The target was preprotein translocase subunit SecD from Pseudomonadota, represented by this sequence: MRAEQLLPDDQDRLDAGDTTIRKGTVGAFLINARVLTDPHASTDERARAEADVLDALPALRALGLFDVLDVRDRALRAWLDAH

The starting binder was a nanobody, numbered sequentially along its chain: EVQLVESGGGVVQPGGSLRLSCAASGFTLGKRSMYWYRQAAGIERELIAYIDLLGNINYVDSVKGRFTISRDNSENTMYLQMNSLRAEDTGLYYCARPALRGERRGPGRDGFLHWGQGTLVTVSS

This is the structural model for those sequences.
């Protein structure tokens, strides 16, 4: 399946049951995960990234991201699994 | 229904001690980054201590060695033990955690954190 077959260019979201998955959800997660594992990130950056990851978890799980991929950072993976 | 309720503030002499509490409801405190801020009259709130989502504890230099942050997950409560208090420690003390999308209010740092109501600490002779 190609990306445009899943989300055509004129659409910005996908429904999976009762969960809406926005275009860019995985990319945003990767950006936020890098902030959370960066020891030099500011307190404000970390606060935003933490909240945005938690808000995105239902969509990430609806995609099955963590059924296929693991988070390499052990502490972040354990934290995600606790939610 | 998320709430943060600070308590334990009061009037204390220089060199004295106080223990502040931040009781959380509507979420599990031990699963979130948690922050202590303080605000002196006419000044912006300043960060003084926090526990990040990985469990690391950090202090600003002005309180390091005098203040100790901790939490009790069975009580869903965070604490700030304040020792060797000074006049410059006088202010309104808040706990906070990162705000979820539906909780965010306005621009800037204050809108990206969910705040308690504050507890007043007065250090005077």
């Amino acid at each position: 399946m190609r990306a445009e077959q899943l989300l055509p260019d004129d659409q910005d979201r996908l429904d999976a049951g009762d969960t809406t998955i926005r275009k860019g959800t995985v990319g945003a997660f990767l950006i936020n995960a890098r902030v959370l594992t960066d020891p030099h990130a500011s307190t404000d950056e970390r606060a935003r990234a933490e909240a945005d990851v938690l808000d995105a978890l239902p969509a990430l799980r609806a995609l099955g991201l963590f059924d296929v991929l693991d988070v390499r950072d052990r502490a972040l993976r354990a934290w995600l699994d606790a939610h | 229904e998320v709430q943060l309720v600070e308590s334990g503030g009061g009037v204390v002499q220089p060199g004295g001690s106080l223990r502040l509490s931040c009781a959380a409801s509507g979420f599990t405190l031990g699963k979130r980054s948690m922050y202590w801020y303080r605000q002196a009259a006419g000044i912006e709130r300043e960060l003084i201590a926090y526990i990040d989502l990985l469990g690391n504890i950090n202090y600003v230099d002005s309180v390091k060695g005098r203040f100790t942050i901790s939490r009790d997950n069975s009580e869903n409560t965070m604490y700030l033990q304040m020792n060797s208090l000074r006049a410059e420690d006088t202010g309104l003390y808040y706990c906070a955690r990162p705000a979820l999308r539906g909780e965010r209010r306005g621009p800037g740092r204050d809108g990206f954190l969910h705040w308690g109501q504050g507890t007043l600490v007065t250090v005077s002779s």

All structures and binding outcomes described here were computed, and none was measured.

In round 1, the K31D variant showed poorer predicted binding than the starting design, which remained the current lead. Lys31, in CDR1, had hydrogen-bonded through its backbone to target Trp79 and His83, bonded to the Ala82 backbone and rested against His83. The variant could not be placed reliably, so its contacts offered no explanation.

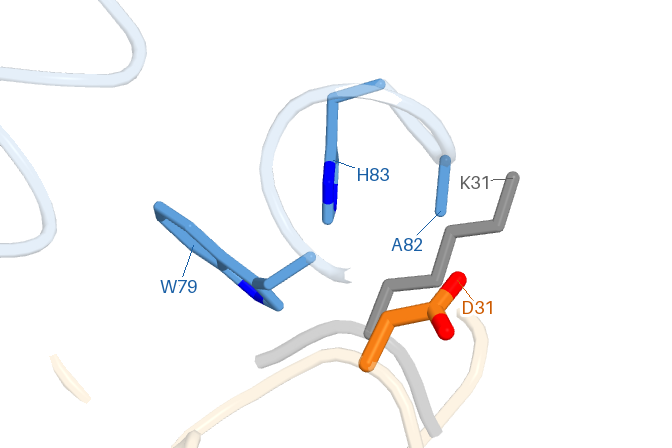
K31D beside target Trp79, Ala82 and His83, with the old side chain gray, the new one orange and target residues blue. Dashes in these pictures mark polar contacts in a single prediction; the text goes by what most predictions agree on, which may be fewer bonds.

In round 2, the R101Y variant was predicted to perform far worse against the target than the current lead. The backbone of Arg101, in CDR3, had hydrogen-bonded to target Asp55. No dependable pose emerged with tyrosine, but removing a positive charge beside an acidic surface was a plausible cause.

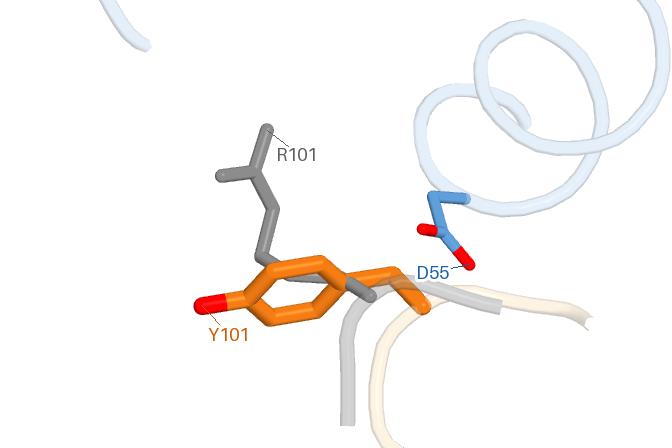
R101Y beside target Asp55.

Relative to the current lead, L100W in round 3 greatly weakened the modelled association. Leu100, in CDR3, had lain against Ala51, Leu54 and Asp55 on a target helix. The variant's placement was uncertain; the much larger indole may not have fitted there.

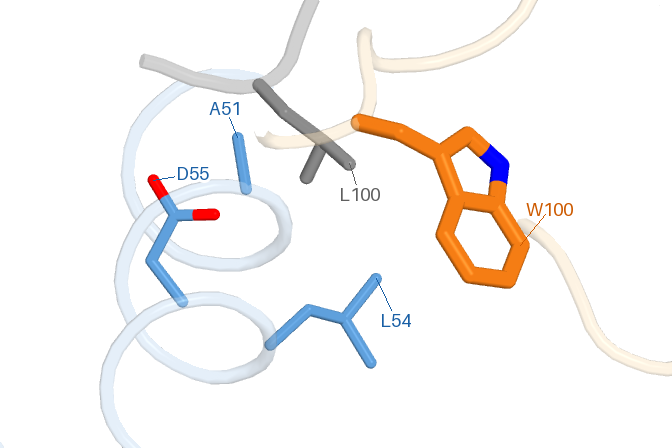
L100W with target Ala51, Leu54 and Asp55.

Introducing K31L in round 4 left the predicted affinity about the same, and Lys31 was retained. Leucine preserved the backbone hydrogen bonds to target Trp79 and His83 and packed against Ala82 and His83, losing the bond to Ala82. A positive charge therefore seemed dispensable here, although aspartate had been poorly tolerated.

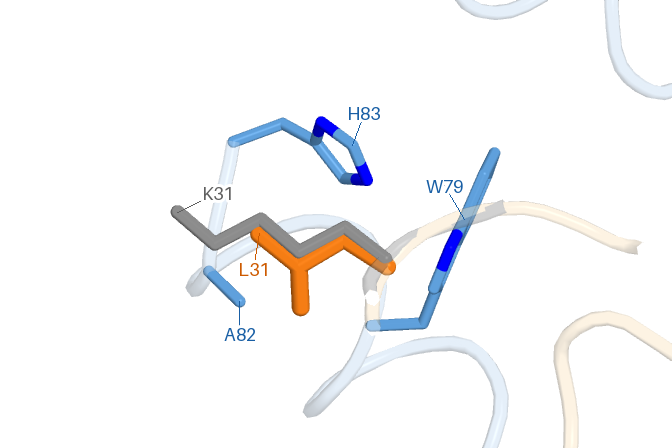
K31L with target Trp79, Ala82 and His83.

With F112L in round 5, predicted binding improved, and the variant became the current lead. In CDR3, Phe112 had packed against target Arg48, whereas Leu112 also reached Asp44. Elsewhere, binder Leu54 gained contact with target Leu76 and binder Leu100 lost contact with target Asp55, suggesting that the smaller side chain let the interface settle differently.

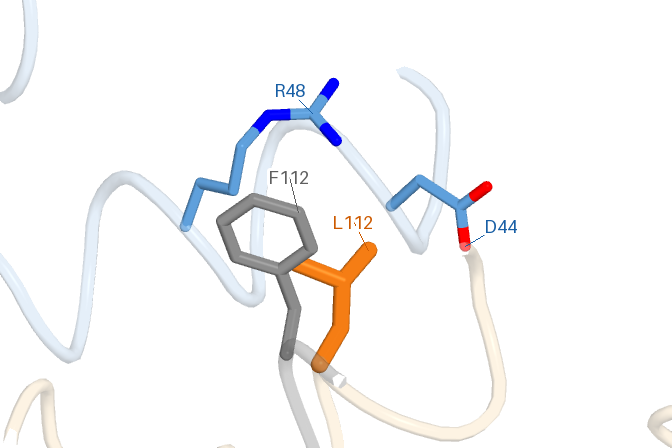
F112L beside target Asp44 and Arg48.

The L100H variant of round 6 showed poorer computed binding and was set aside. Binder Leu100 had covered target Ala51 and Leu54, while histidine lay against Asp55 instead. Together with the tryptophan result, this suggested that the nonpolar patch preferred a moderately sized aliphatic partner.

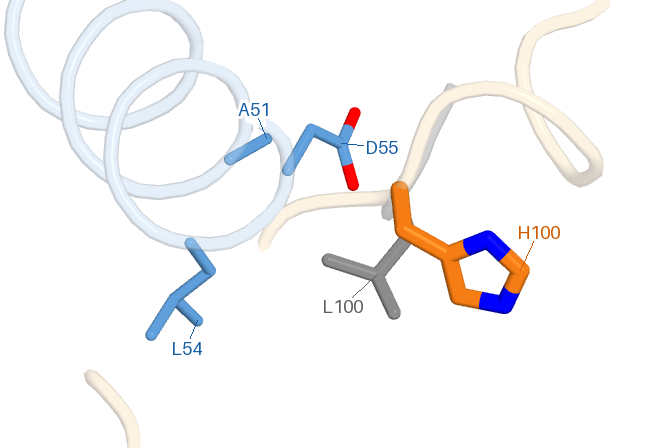
L100H with target Ala51, Leu54 and Asp55.

In round 7, the A99F variant was predicted to perform worse than the current lead. Ala99, in CDR3, had only grazed target Ala51, and the variant had no reliable pose. The contacts did not explain the loss, though a bulky ring might have disturbed the loop.

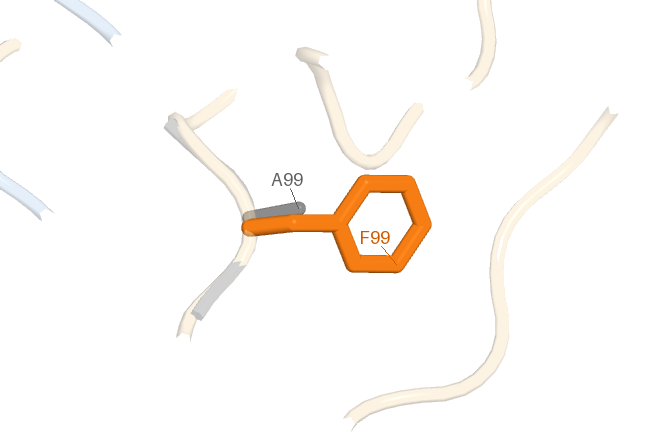
A99F, with no target residue close enough to be drawn.

Relative to the current lead, L53R in round 8 weakened the predicted association. Leu53, in CDR2, had nestled against target Leu36, Glu50 and Trp79. The arginine variant could not be positioned with confidence; its long, charged side chain probably suited this largely hydrophobic site poorly, despite the nearby glutamate.

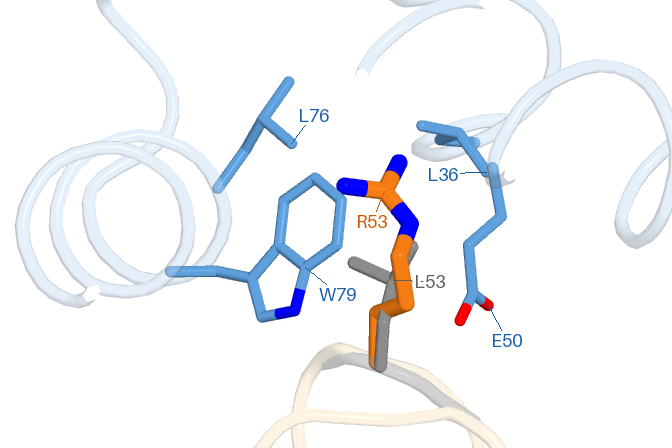
L53R laid onto the earlier design's pose, with target Leu36, Glu50, Leu76 and Trp79.

Introducing P98L in round 9 sharply lowered the predicted affinity. Pro98, in CDR3, had sat against target Ala47 and Glu50. No trustworthy pose was obtained with leucine, which may have both crowded the helix and released a backbone constraint that shaped the loop.

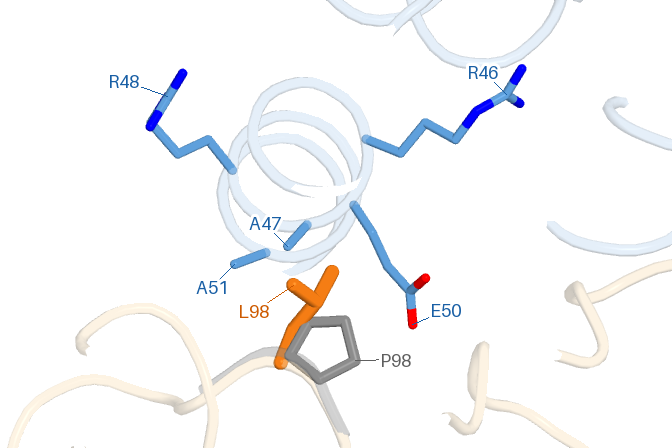
P98L laid onto the earlier design's pose, with target Arg46, Ala47, Arg48, Glu50 and Ala51.

With L113Y in round 10, modelled binding improved, and the substitution joined F112L in the current lead. Leu113, in CDR3, had merely brushed target Ala47. Tyrosine packed against that residue and hydrogen-bonded to target Asp44 and the Thr43 backbone. Its ring and hydroxyl apparently suited a surface where a small nonpolar residue adjoined polar groups.

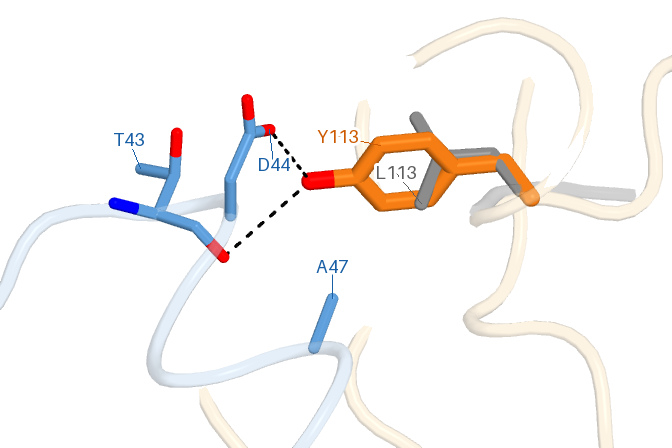
L113Y beside target Thr43, Asp44 and Ala47.

The Y113A variant of round 11 showed poorer predicted binding. Alanine made no persistent contact with the target, and target Asp44 also lost its salt bridge with binder Arg109 and its packing with binder Leu112. Tyrosine thus seemed to support neighbouring contacts as well as making its own.

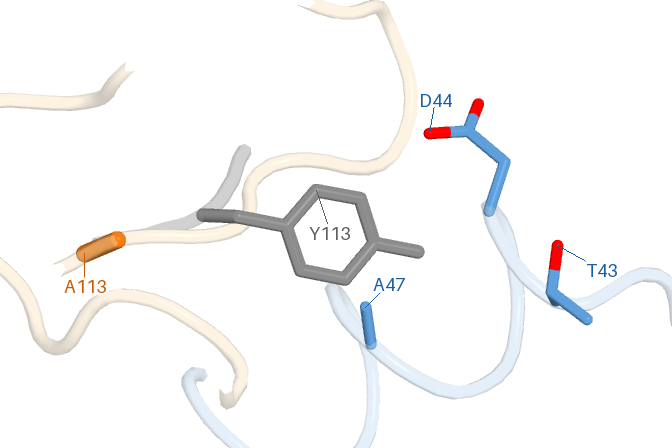
Y113A with target Thr43, Asp44 and Ala47.

In round 12, the Y113D variant was predicted to perform worse than the current lead, so Tyr113 stayed. Aspartate likewise held no lasting contact. Binder Arg101 lost its backbone bond to target Asp55, binder Leu112 parted from target Asp44, and binder Asp110 came close to that same acidic residue. Charge repulsion may have compounded the loss of the ring.

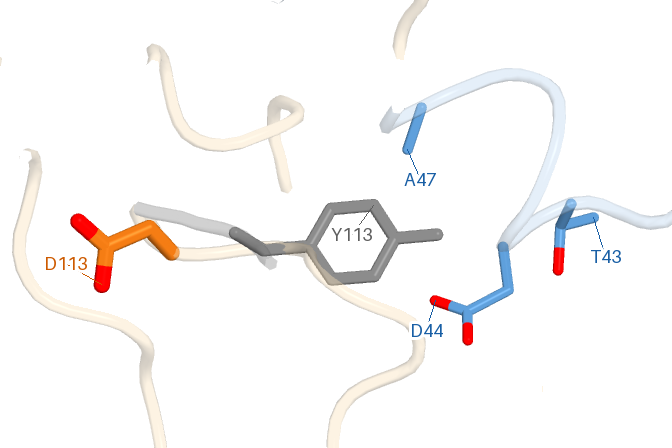
Y113D with target Thr43, Asp44 and Ala47.

Relative to the current lead, L112H in round 13 weakened the computed association. Whereas leucine had packed against target Asp44 and Arg48, histidine only skimmed Arg48, and binder Tyr113 lost its bond to the target Thr43 backbone. The position appeared to need nonpolar packing even though its partners were charged.

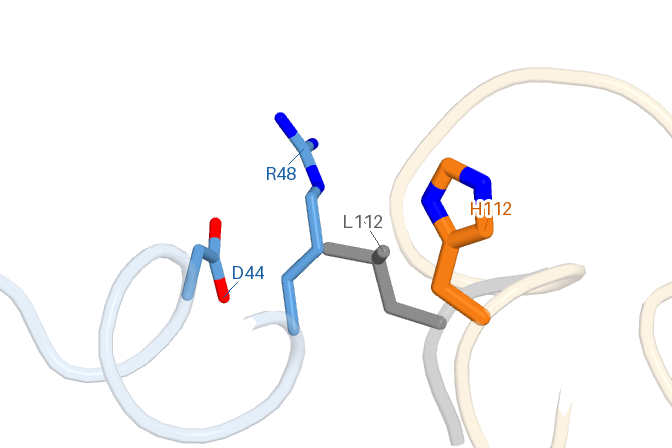
L112H beside target Asp44 and Arg48.

Introducing A99V in round 14 kept the expected affinity about level, and Ala99 was retained. Valine, like alanine, scarcely reached target Ala51. Binder Arg101 exchanged its backbone bond to target Asp55 for contact with Ala51 and a salt bridge with Asp52, and binder Tyr37 bonded to target Thr43. Meanwhile, binder Leu100 and Arg109 lost their respective contacts with target Ala51 and Asp44. The gains and losses apparently cancelled.

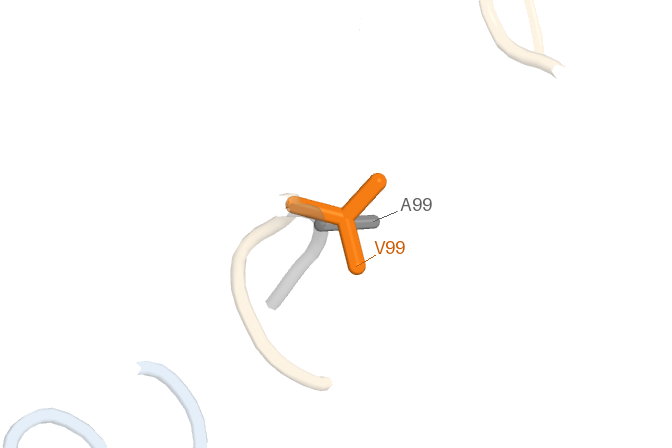
A99V, with no target residue near enough to be shown.

With L53I in round 15, predicted binding improved, and the variant became the current lead. Isoleucine met target Leu36, Glu50 and Trp79 just as leucine had, so the contacts did not account for the gain. Branching nearer the backbone may have given a closer fit.

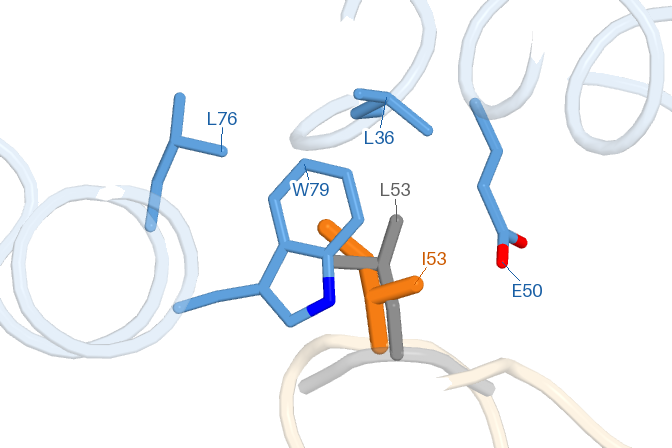
L53I with target Leu36, Glu50, Leu76 and Trp79.

The L112F variant of round 16 showed essentially unchanged predicted binding, and Leu112 was kept. The restored phenylalanine now packed against both target Asp44 and Arg48, although binder Leu54 lost contact with target Thr37. Leucine's advantage in round 5 therefore seemed to depend on the surrounding sequence.

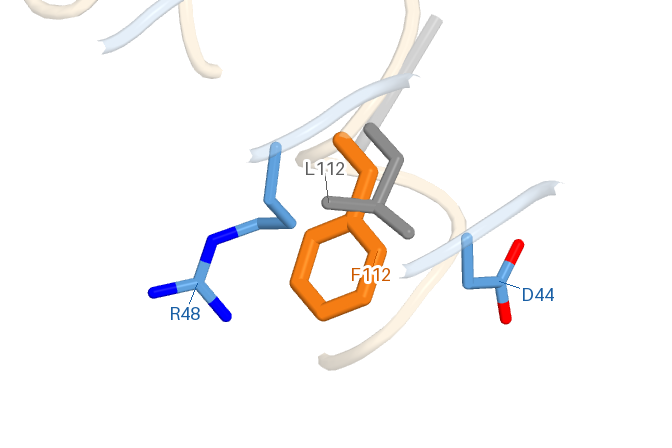
L112F beside target Asp44 and Arg48.

In round 17, the L54F variant was predicted to perform better than the current lead and replaced it. In CDR2, Leu54 had touched target Thr37, Ala75 and Leu76; phenylalanine kept Ala75 and Leu76, perhaps covering them more fully. Binder Arg104 gained a salt bridge with target Asp52, and binder Leu112 reached target Ala47. However, binder Asp52 lost its salt bridge with target Arg46, and target Thr43 lost its packing with binder Tyr35 and its bond to Tyr113, leaving the source of the gain uncertain.

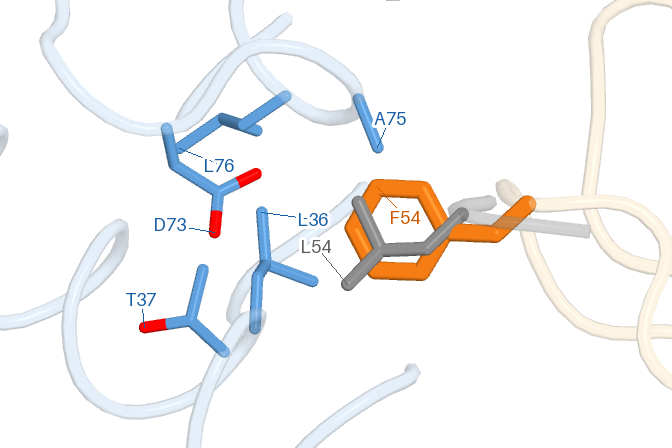
L54F with target Leu36, Thr37, Asp73, Ala75 and Leu76.

The best design overall, L53I/L54F/F112L/L113Y, had a confidently modelled interface and far better predicted binding than the start. Its sequence was: EVQLVESGGGVVQPGGSLRLSCAASGFTLGKRSMYWYRQAAGIERELIAYIDIFGNINYVDSVKGRFTISRDNSENTMYLQMNSLRAEDTGLYYCARPALRGERRGPGRDGLYHWGQGTLVTVSS

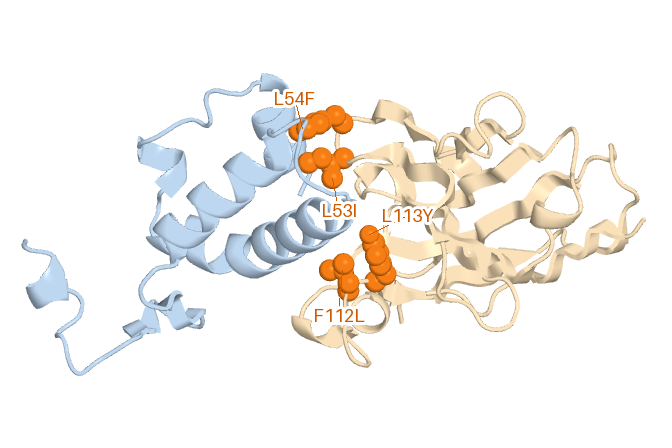
The whole final complex, with the target pale blue, the binder pale orange and the side chains of L53I/L54F/F112L/L113Y as orange spheres.

Taken together, the predictions favored hydrophobic residues in CDR2, with Ile53 against target Leu36 and Trp79, and Phe54 against target Ala75 and Leu76. Along the helical target surface from Thr43 to Asp55, they favored a CDR3 with Pro98, a small residue at 99, Leu100, leucine or phenylalanine at 112, and Tyr113 for combined packing and hydrogen bonding. Binder Arg101, Arg104 and Arg109 faced the target's aspartates, although only Arg101 was varied. In CDR1, position 31 accepted lysine or leucine, while the untested Arg32 and Ser33 engaged target Glu50. The predictions disfavored aspartate at binder positions 31 and 113, alanine at 113, arginine at 53, histidine at 100 and 112, and phenylalanine at 99, and they weighed most heavily against leucine at 98, tryptophan at 100 and tyrosine at 101.